Mutations in a minibinder against a DUF3791 domain-containing protein

Target, a DUF3791 domain-containing protein from Bacteroidales (possibly a single domain of it): MAREERNMIGYTVGLVSEFALRFDIRPRQAYAYLKRYKGIEHLQHHYGILHTQSFPDTVDVLAQVCQNNGGGLR

Starting minibinder, 87 residues: MSEELKELLKKYGAQGDPDFEELVKSVEKVMKGEDASKESIISIIKKVKDPAVKRFLALELILSALFDGEISEEELDEILEEYRKNQ

Predicted structure:
Amino acid sequence: MAREERNMIGYTVGLVSEFALRFDIRPRQAYAYLKRYKGIEHLQHHYGILHTQSFPDTVDVLAQVCQNNGGGLR
Amino acid sequence: MSEELKELLKKYGAQGDPDFEELVKSVEKVMKGEDASKESIISIIKKVKDPAVKRFLALELILSALFDGEISEEELDEILEEYRKNQ
């Protein structure tokens, strides 16, 4: 059953959308940024813990991860 | 393409799949938004035999195509059903 995979995808879509709203960019741009600066990789590695936190808190974590990996949104 | 996916594909290729280079090219096309149809993604997923590589690849390809606007949510569900059938 692919239920967990569907849940992870839905979570990622929602999180990317929240990230996009926070930084006033389009969701596609947010996804590309998060992917480029290891944000998506971090999310996939730590999904079990991150999905139990609020979206705003998780956005903060991913923004910091990306900044630590060469990102520069602001 | 994530670094973890790159590492998984390298491990997969090291196990002697003769079509590894073609697989990598197909994955790269989808990640660029080229040839990122439901059918193309399903074809790629079916070529991978290692369950961990298949799972991670399916997630990466689906997310890329979804955010590029190349597949719909209905097509996402269809891809996941084919993935499930091929477990």
């Amino acid at each position: 059953m692919a239920r967990e995979e569907r849940n992870m995808i839905g979570y990622t879509v929602g999180l990317v959308s929240e990230f996009a709203l926070r930084f006033d960019i389009r969701p596609r741009q947010a996804y590309a940024y998060l992917k480029r600066y290891k944000g998506i990789e971090h999310l996939q590695h730590h999904y079990g813990i991150l999905h139990t936190q609020s979206f705003p808190d998780t956005v903060d974590v991913l923004a910091q991860v990306c900044q630590n990996n060469g990102g520069g949104l602001r | 393409m994530s670094e973890e996916l790159k590492e998984l594909l390298k491990k997969y290729g090291a196990q002697g799949d003769p079509d590894f280079e073609e697989l990598v090219k197909s994955v790269e096309k989808v990640m660029k938004g080229e040839d990122a149809s439901k059918e193309s993604i399903i074809s790629i997923i079916k070529k991978v035999k290692d369950p961990a590589v298949k799972r991670f690849l399916a997630l990466e390809l689906i997310l890329s195509a979804l955010f590029d606007g190349e597949i719909s949510e209905e097509e996402l569900d269809e891809i996941l059903e084919e993935y499930r059938k091929n477990q």

The site is largely helical. In the starting design, binder helix 4 lays Leu59, Ile62, Leu63 and Phe67 across target Met8, Ile9, Thr12, Val13, Val16, Pro27 and Tyr31, while helix 5 meets the target's N-terminal end, including Glu5 and Arg6. All structures, and all changes in binding, are computational estimates and not measurements. Each variant is built from and compared with the reference, the best design up to that point. Mutations are always in the binder.

By the model's reckoning, the Asp77→Tyr variant is a much weaker binder than the starting design. Asp77, in helix 5, forms a salt bridge with target Arg6, and the variant has no reliable binding pose. Trading a carboxylate for a bulky neutral ring probably removes an electrostatic anchor.

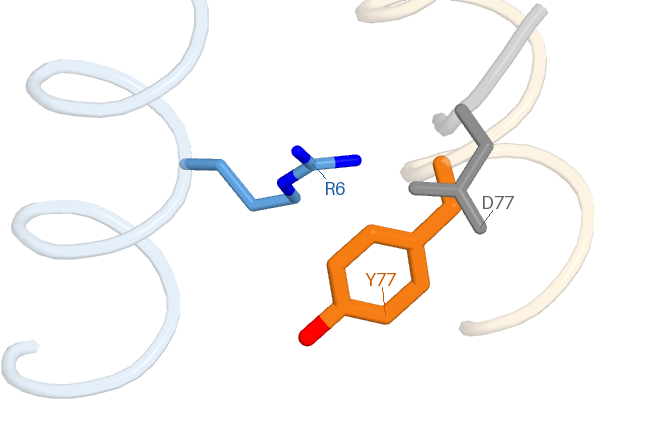
Asp77→Tyr beside target Arg6, with the old side chain gray, the new one orange and target residues blue. In every panel, a dashed line is a polar contact in that particular model; the text follows the consensus of the predictions, so the two can differ.

When Glu73→Val is put into the binder, predicted affinity rises. This helix 5 position only grazes target Arg6 with either side chain, so the contacts do not explain the gain. The variant becomes the reference.

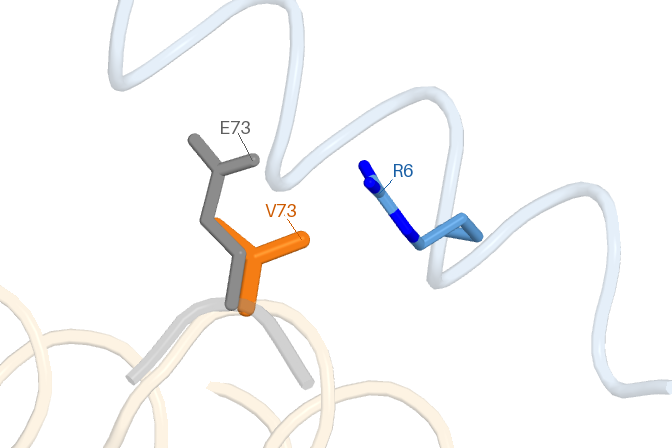
Glu73→Val with target Arg6.

Modeled next is Phe67→Arg/Asp68→Glu, which appears to impair binding severely. In helix 4, Phe67 rests on target Val13, Val16 and Tyr31, and both mutated residues make backbone hydrogen bonds with target Arg28. The variant cannot be placed with confidence. A charged arginine seems ill suited to this nonpolar patch, although the two mutations are not separated.

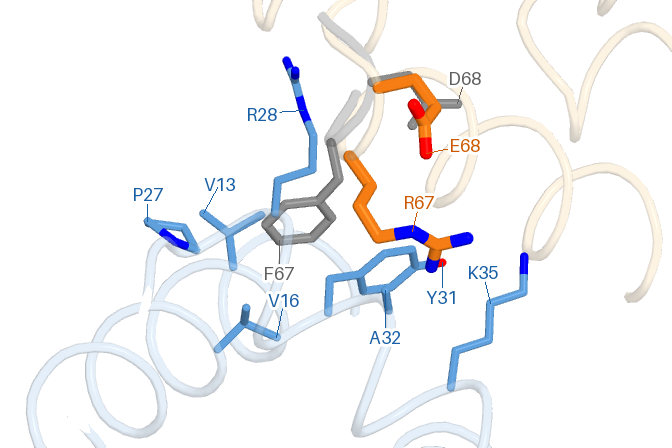
Phe67→Arg/Asp68→Glu, overlaid on the reference pose, with target Val13, Val16, Arg28 and Tyr31.

The Met1→Trp/Arg55→Tyr variant is computed to bind far more weakly than the reference. Binder Met1 lies in a loop without lasting target contact, whereas Arg55 in helix 4 lies against target Glu5 and forms a salt bridge with it. No dependable pose emerges. Loss of that charge pair is the likelier cause, but the tryptophan may contribute.

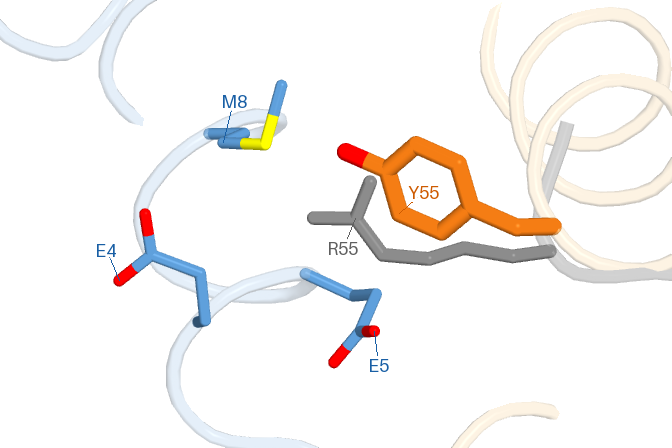
Arg55→Tyr, overlaid on the reference pose, with target Glu4, Glu5 and Met8.

With Leu63→Thr/Phe67→Tyr/Glu81→Asp in the binder, predicted affinity falls sharply. Leu63 covers target Ile9, Thr12 and Tyr31, next to the patch under Phe67, while Glu81 in helix 5 merely brushes target Met1. The variant's placement is uncertain. Shortening one nonpolar side chain and bringing hydroxyls to both helix 4 positions plausibly spoils the packing.

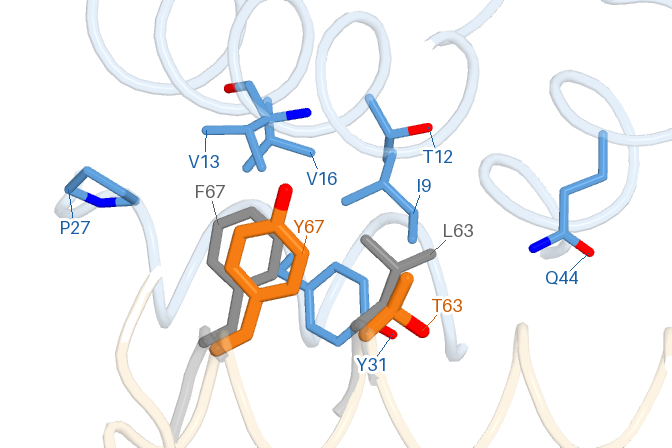
Leu63→Thr and Phe67→Tyr, overlaid on the reference pose, with target Ile9, Thr12, Val13, Val16 and Tyr31.

Phe67→Asp, modeled alone, appears to weaken binding greatly. The ring that lies on target Val13, Val16 and Tyr31 is gone, and no convincing complex forms. Here the effect belongs to position 67: a short carboxylate probably covers too little of the patch and is costly to withdraw from water.

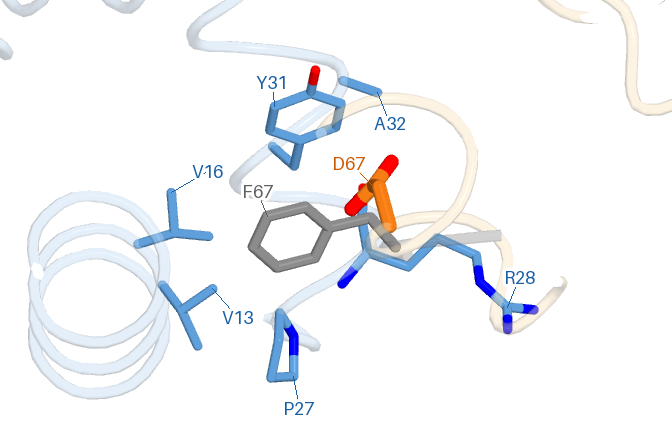
Phe67→Asp, overlaid on the reference pose, with target Val13, Val16, Pro27 and Tyr31.

The model rates Glu4→Ile/Val48→Thr a weaker binder than the reference. Binder Glu4, in helix 1, hydrogen-bonds to target His45 but sits near the like charge of target Glu41. Isoleucine touches both without the hydrogen bond, and loop position 48 has no persistent target contact before or after. The lost bond may outweigh the relief from repulsion, or Thr48 may affect the binder's own fold.

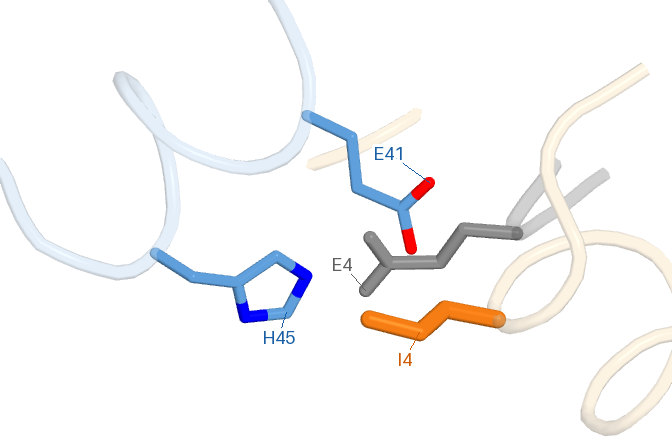
Glu4→Ile with target Glu41 and His45.

On introducing Glu4→Arg/Leu63→Glu/Leu80→Val, computed affinity drops steeply. In the reference, binder Glu4 bonds to target His45, Leu63 covers target Ile9, Thr12 and Tyr31, and Leu80 in helix 5 meets target Arg6 and Ile9. The variant has no well-defined pose. Arginine could in principle complement target Glu41, but a charge at 63 and a shorter side chain at 80 probably disrupt the nonpolar packing.

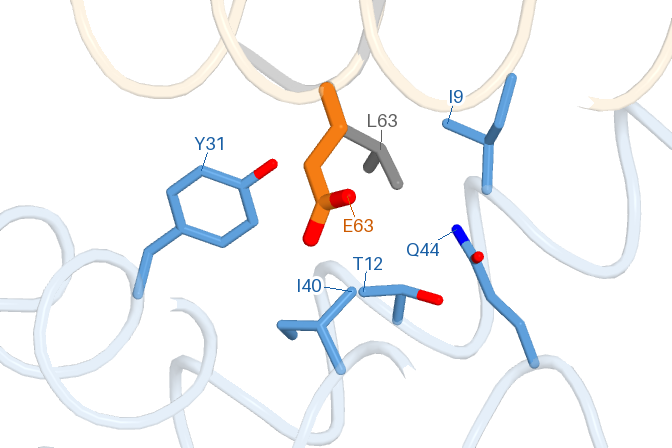
Leu63→Glu, overlaid on the reference pose, with target Ile9, Thr12 and Tyr31.

The modeled change here is Arg55→Asn/Leu80→Asp/Tyr83→Lys, and it appears to damage binding badly. It removes the Arg55 charge that pairs with target Glu5, the leucine against target Arg6 and Ile9, and the helix 5 tyrosine that touches target Ala2 and hydrogen-bonds to Glu5. No trustworthy pose remains. Any of these losses could loosen the hold on the target's N-terminal end.

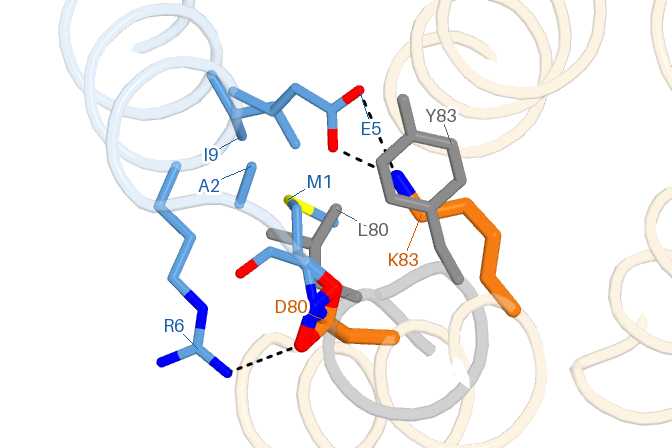
Leu80→Asp and Tyr83→Lys with target Ala2, Glu5, Arg6 and Ile9.

By the model's estimate, Glu60→Met is a much weaker binder than the reference. Glu60, in helix 4, lightly touches target Tyr31, Lys35 and Gln44, and methionine keeps only the faint Tyr31 contact. Binder Met31 now lies against target Lys35, while binder Glu4 loses both its bond to target His45 and its closeness to Glu41. Removing a negative charge near Lys35 may matter, though such light contacts hardly explain so large an effect.

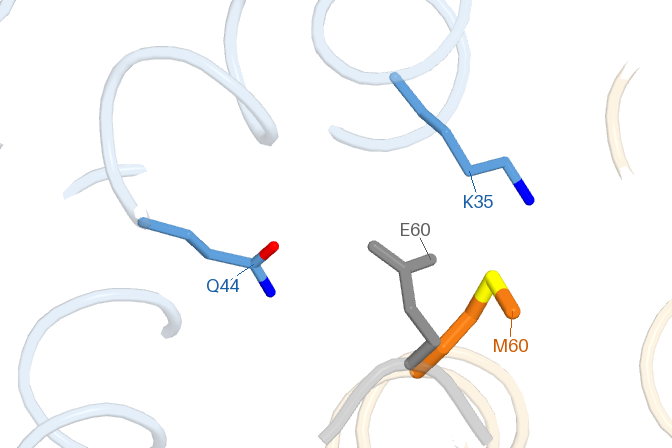
Glu60→Met with target Lys35 and Gln44.

When the binder carries Lys38→Ala/Arg55→Ser/Glu60→Asp, predicted affinity falls a long way. Lys38 in helix 3 has no regular target contact and Glu60 only marginal ones, and the variant's pose is unresolved. Loss of the Arg55 salt bridge to target Glu5 is again suspect, although that residue is not mutated alone.

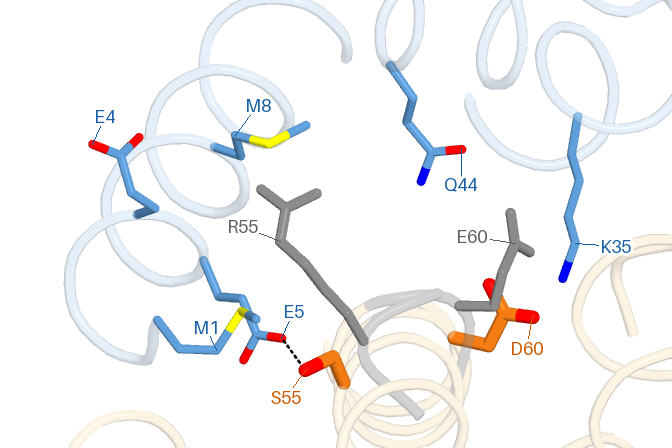
Arg55→Ser and Glu60→Asp with target Glu4, Glu5, Lys35 and Gln44.

In the model, Met31→Glu/Leu59→Ile appears to enhance binding. Binder Met31, in helix 2, scarcely reaches target Lys35, whereas glutamate forms a salt bridge with it. Binder Ser2 and Glu60 also come to rest against that lysine. Leu59 touches target Glu5, Met8 and Ile9, but isoleucine here keeps only Glu5. The new charge pair is thus the more plausible source of the gain, though it is not isolated. Both mutations pass into the reference.

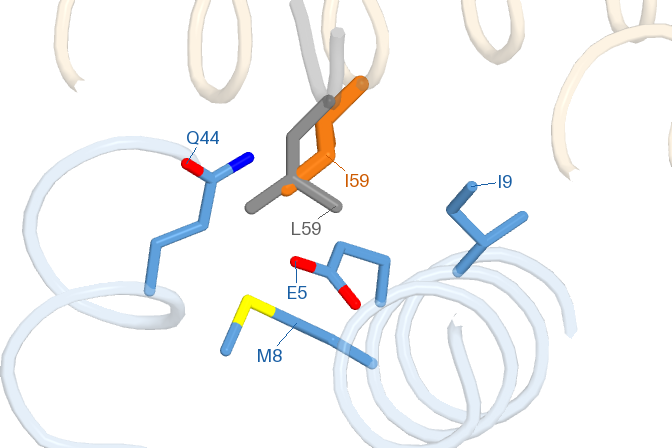
Leu59→Ile with target Glu5, Met8 and Ile9.

The Ile62→Met/Leu63→Phe variant is predicted to be a far weaker binder than this reference. Both original residues lie on target Ile9, with Leu63 extending to target Thr12 and Tyr31. The replacements are still nonpolar, yet no credible pose is found, which suggests that size and shape matter here as well as hydrophobicity.

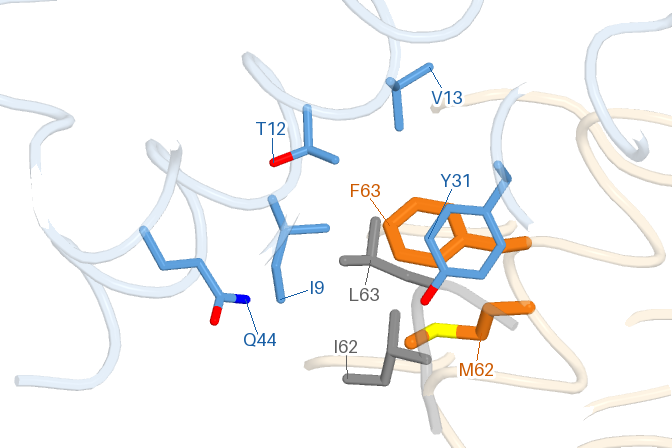
Ile62→Met/Leu63→Phe with target Ile9, Thr12, Val13 and Tyr31.

Putting Phe67→His into the binder greatly lowers its expected affinity. Phe67 in this reference spans target Val13, Val16, Pro27 and Tyr31, whereas the histidine variant cannot be positioned reliably. A flat ring is apparently not enough, and imidazole is probably too small and polar for the patch.

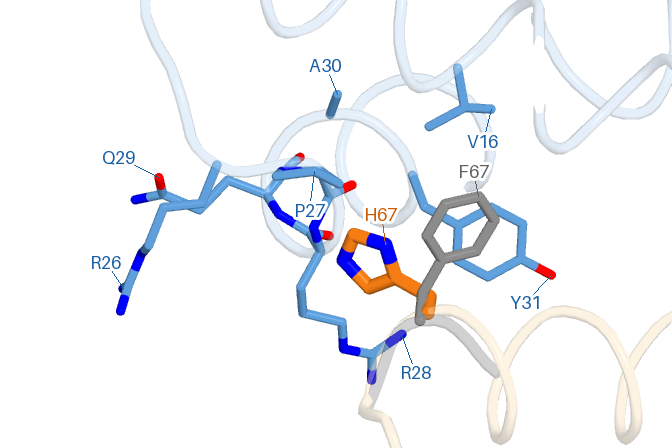
Phe67→His, overlaid on the reference pose, with target Val16, Pro27, Arg28 and Tyr31.

What is modeled in this case is Val30→Ile/Glu60→Asp/Asp68→Ser, and it appears to strengthen binding. Where Glu60 simply leans on target Lys35, the shorter aspartate forms a salt bridge with it and a hydrogen bond to target Tyr31. Serine gives up the salt bridge that Asp68 makes with target Arg28 in this reference and only skims that residue, but binder Lys32 gains a backbone hydrogen bond to it. Position 30 has no stable target contact in either form. A better placed carboxylate at 60 may explain the gain, which would also suggest that Glu60→Asp is not what harms the earlier Arg55→Ser combination. All three mutations are carried forward.

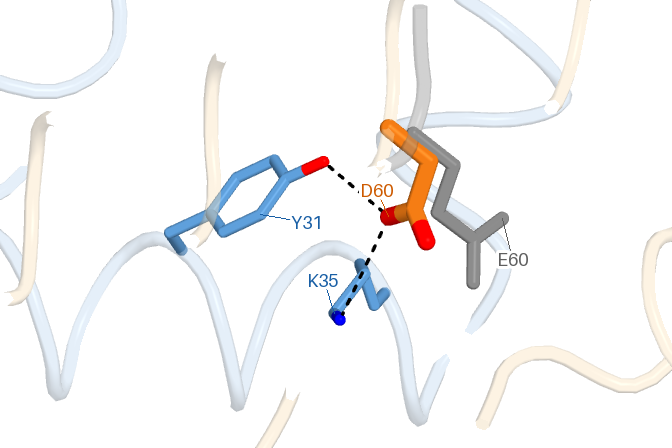
Glu60→Asp with target Tyr31 and Lys35.

As the model has it, Glu31→Pro binds much more weakly than the reference. The salt bridge to target Lys35 dwindles to a glancing contact. Binder Lys32 and Phe67 also lose their contacts with target Arg28, although Leu76 gains one with target Ile9. Besides removing the charge, proline lacks a backbone amide hydrogen and may distort helix 2.

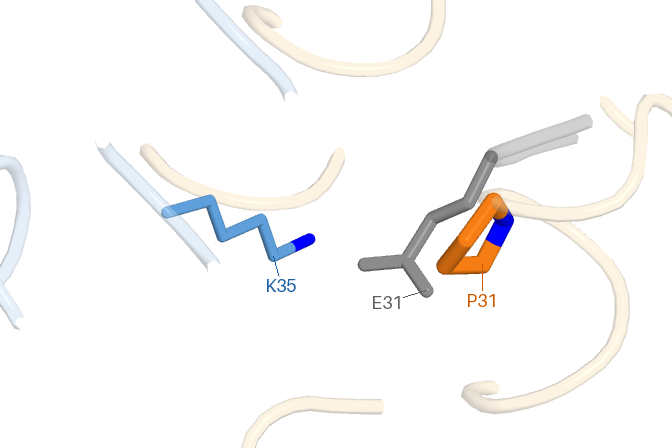
Glu31→Pro with target Lys35.

When Leu63→Tyr is introduced, modeled affinity falls steeply. Tyrosine still covers target Ile9, Thr12 and Tyr31 and adds a hydrogen bond to Thr12, and binder Leu76 reaches Ile9. However, binder Ile59, which in this reference touches target Glu5 and Ile9, loses both, and Tyr83 loses its hydrogen bond to Glu5. The larger ring seems to displace neighboring parts of the interface, at a cost the new bond does not repay.

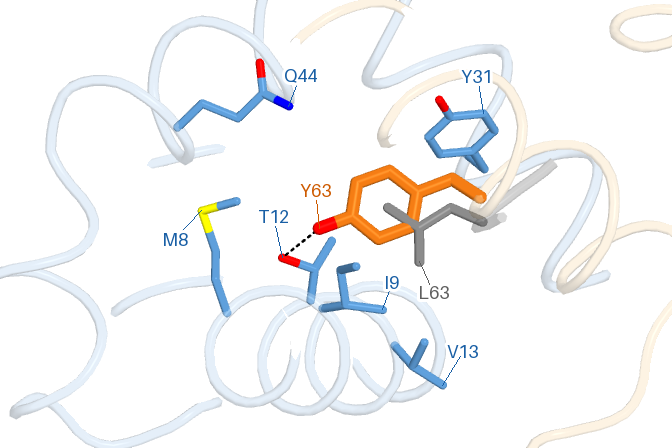
Leu63→Tyr with target Ile9, Thr12 and Tyr31.

Modeled together, Phe56→Trp/Phe67→Met appear to impair binding. In helix 4, tryptophan turns a marginal contact with target Gln44 into a close one. Methionine reaches the same target residues as Phe67, namely Val13, Val16, Pro27, Arg28 and Tyr31, and binder Leu76 gains contact with target Ile9. The contacts therefore do not explain the decline. A flexible chain may fill the patch less well than a rigid ring, but Trp56 could also be responsible.

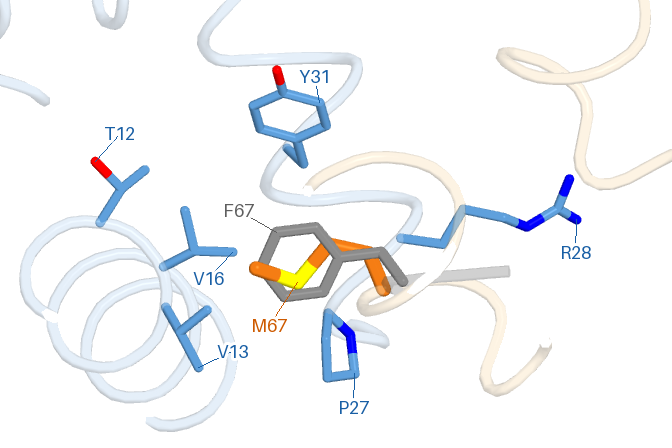
Phe67→Met with target Val13, Val16, Pro27, Arg28 and Tyr31.

The best design overall carries Val30→Ile/Met31→Glu/Leu59→Ile/Glu60→Asp/Asp68→Ser/Glu73→Val. It is predicted to bind far better than the starting design, and its interface is modeled with confidence.

Final sequence: MSEELKELLKKYGAQGDPDFEELVKSVEKIEKGEDASKESIISIIKKVKDPAVKRFLAIDLILSALFSGEISVEELDEILEEYRKNQ

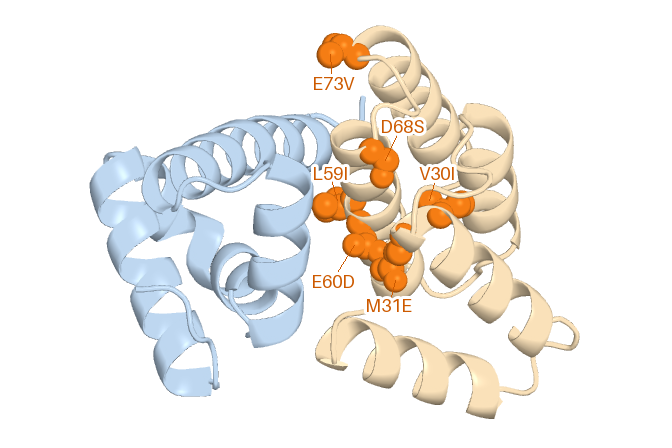
The whole final complex, with the target pale blue, the binder pale orange and side chains that differ from the start as orange spheres.

The predictions favor a closely fitted nonpolar center on binder helix 4: Ile59, Ile62 and Leu63 around target Ile9, and Phe67 on the patch formed by target Val13, Val16, Pro27 and Tyr31. Leu80 supports this center from helix 5. Every variant that replaces Leu63 or Phe67 fares worse. Single mutations argue against aspartate or histidine at 67 and against tyrosine at 63, while the evidence against other replacements there comes from combinations.

Around that center, the predictions favor complementary charges and hydrogen bonds: binder Arg55 and Tyr83 for target Glu5, binder Asp77 for target Arg6, and binder Glu31 and Asp60 for target Lys35, with Asp60 also bonding to target Tyr31. The bond from binder Glu4 to target His45 may be worth keeping too. They disfavor stripping the charge from positions 31, 60 and 77, and probably 55, as well as proline at 31 in helix 2 and added bulk or polarity in the center, even when it brings a new hydrogen bond.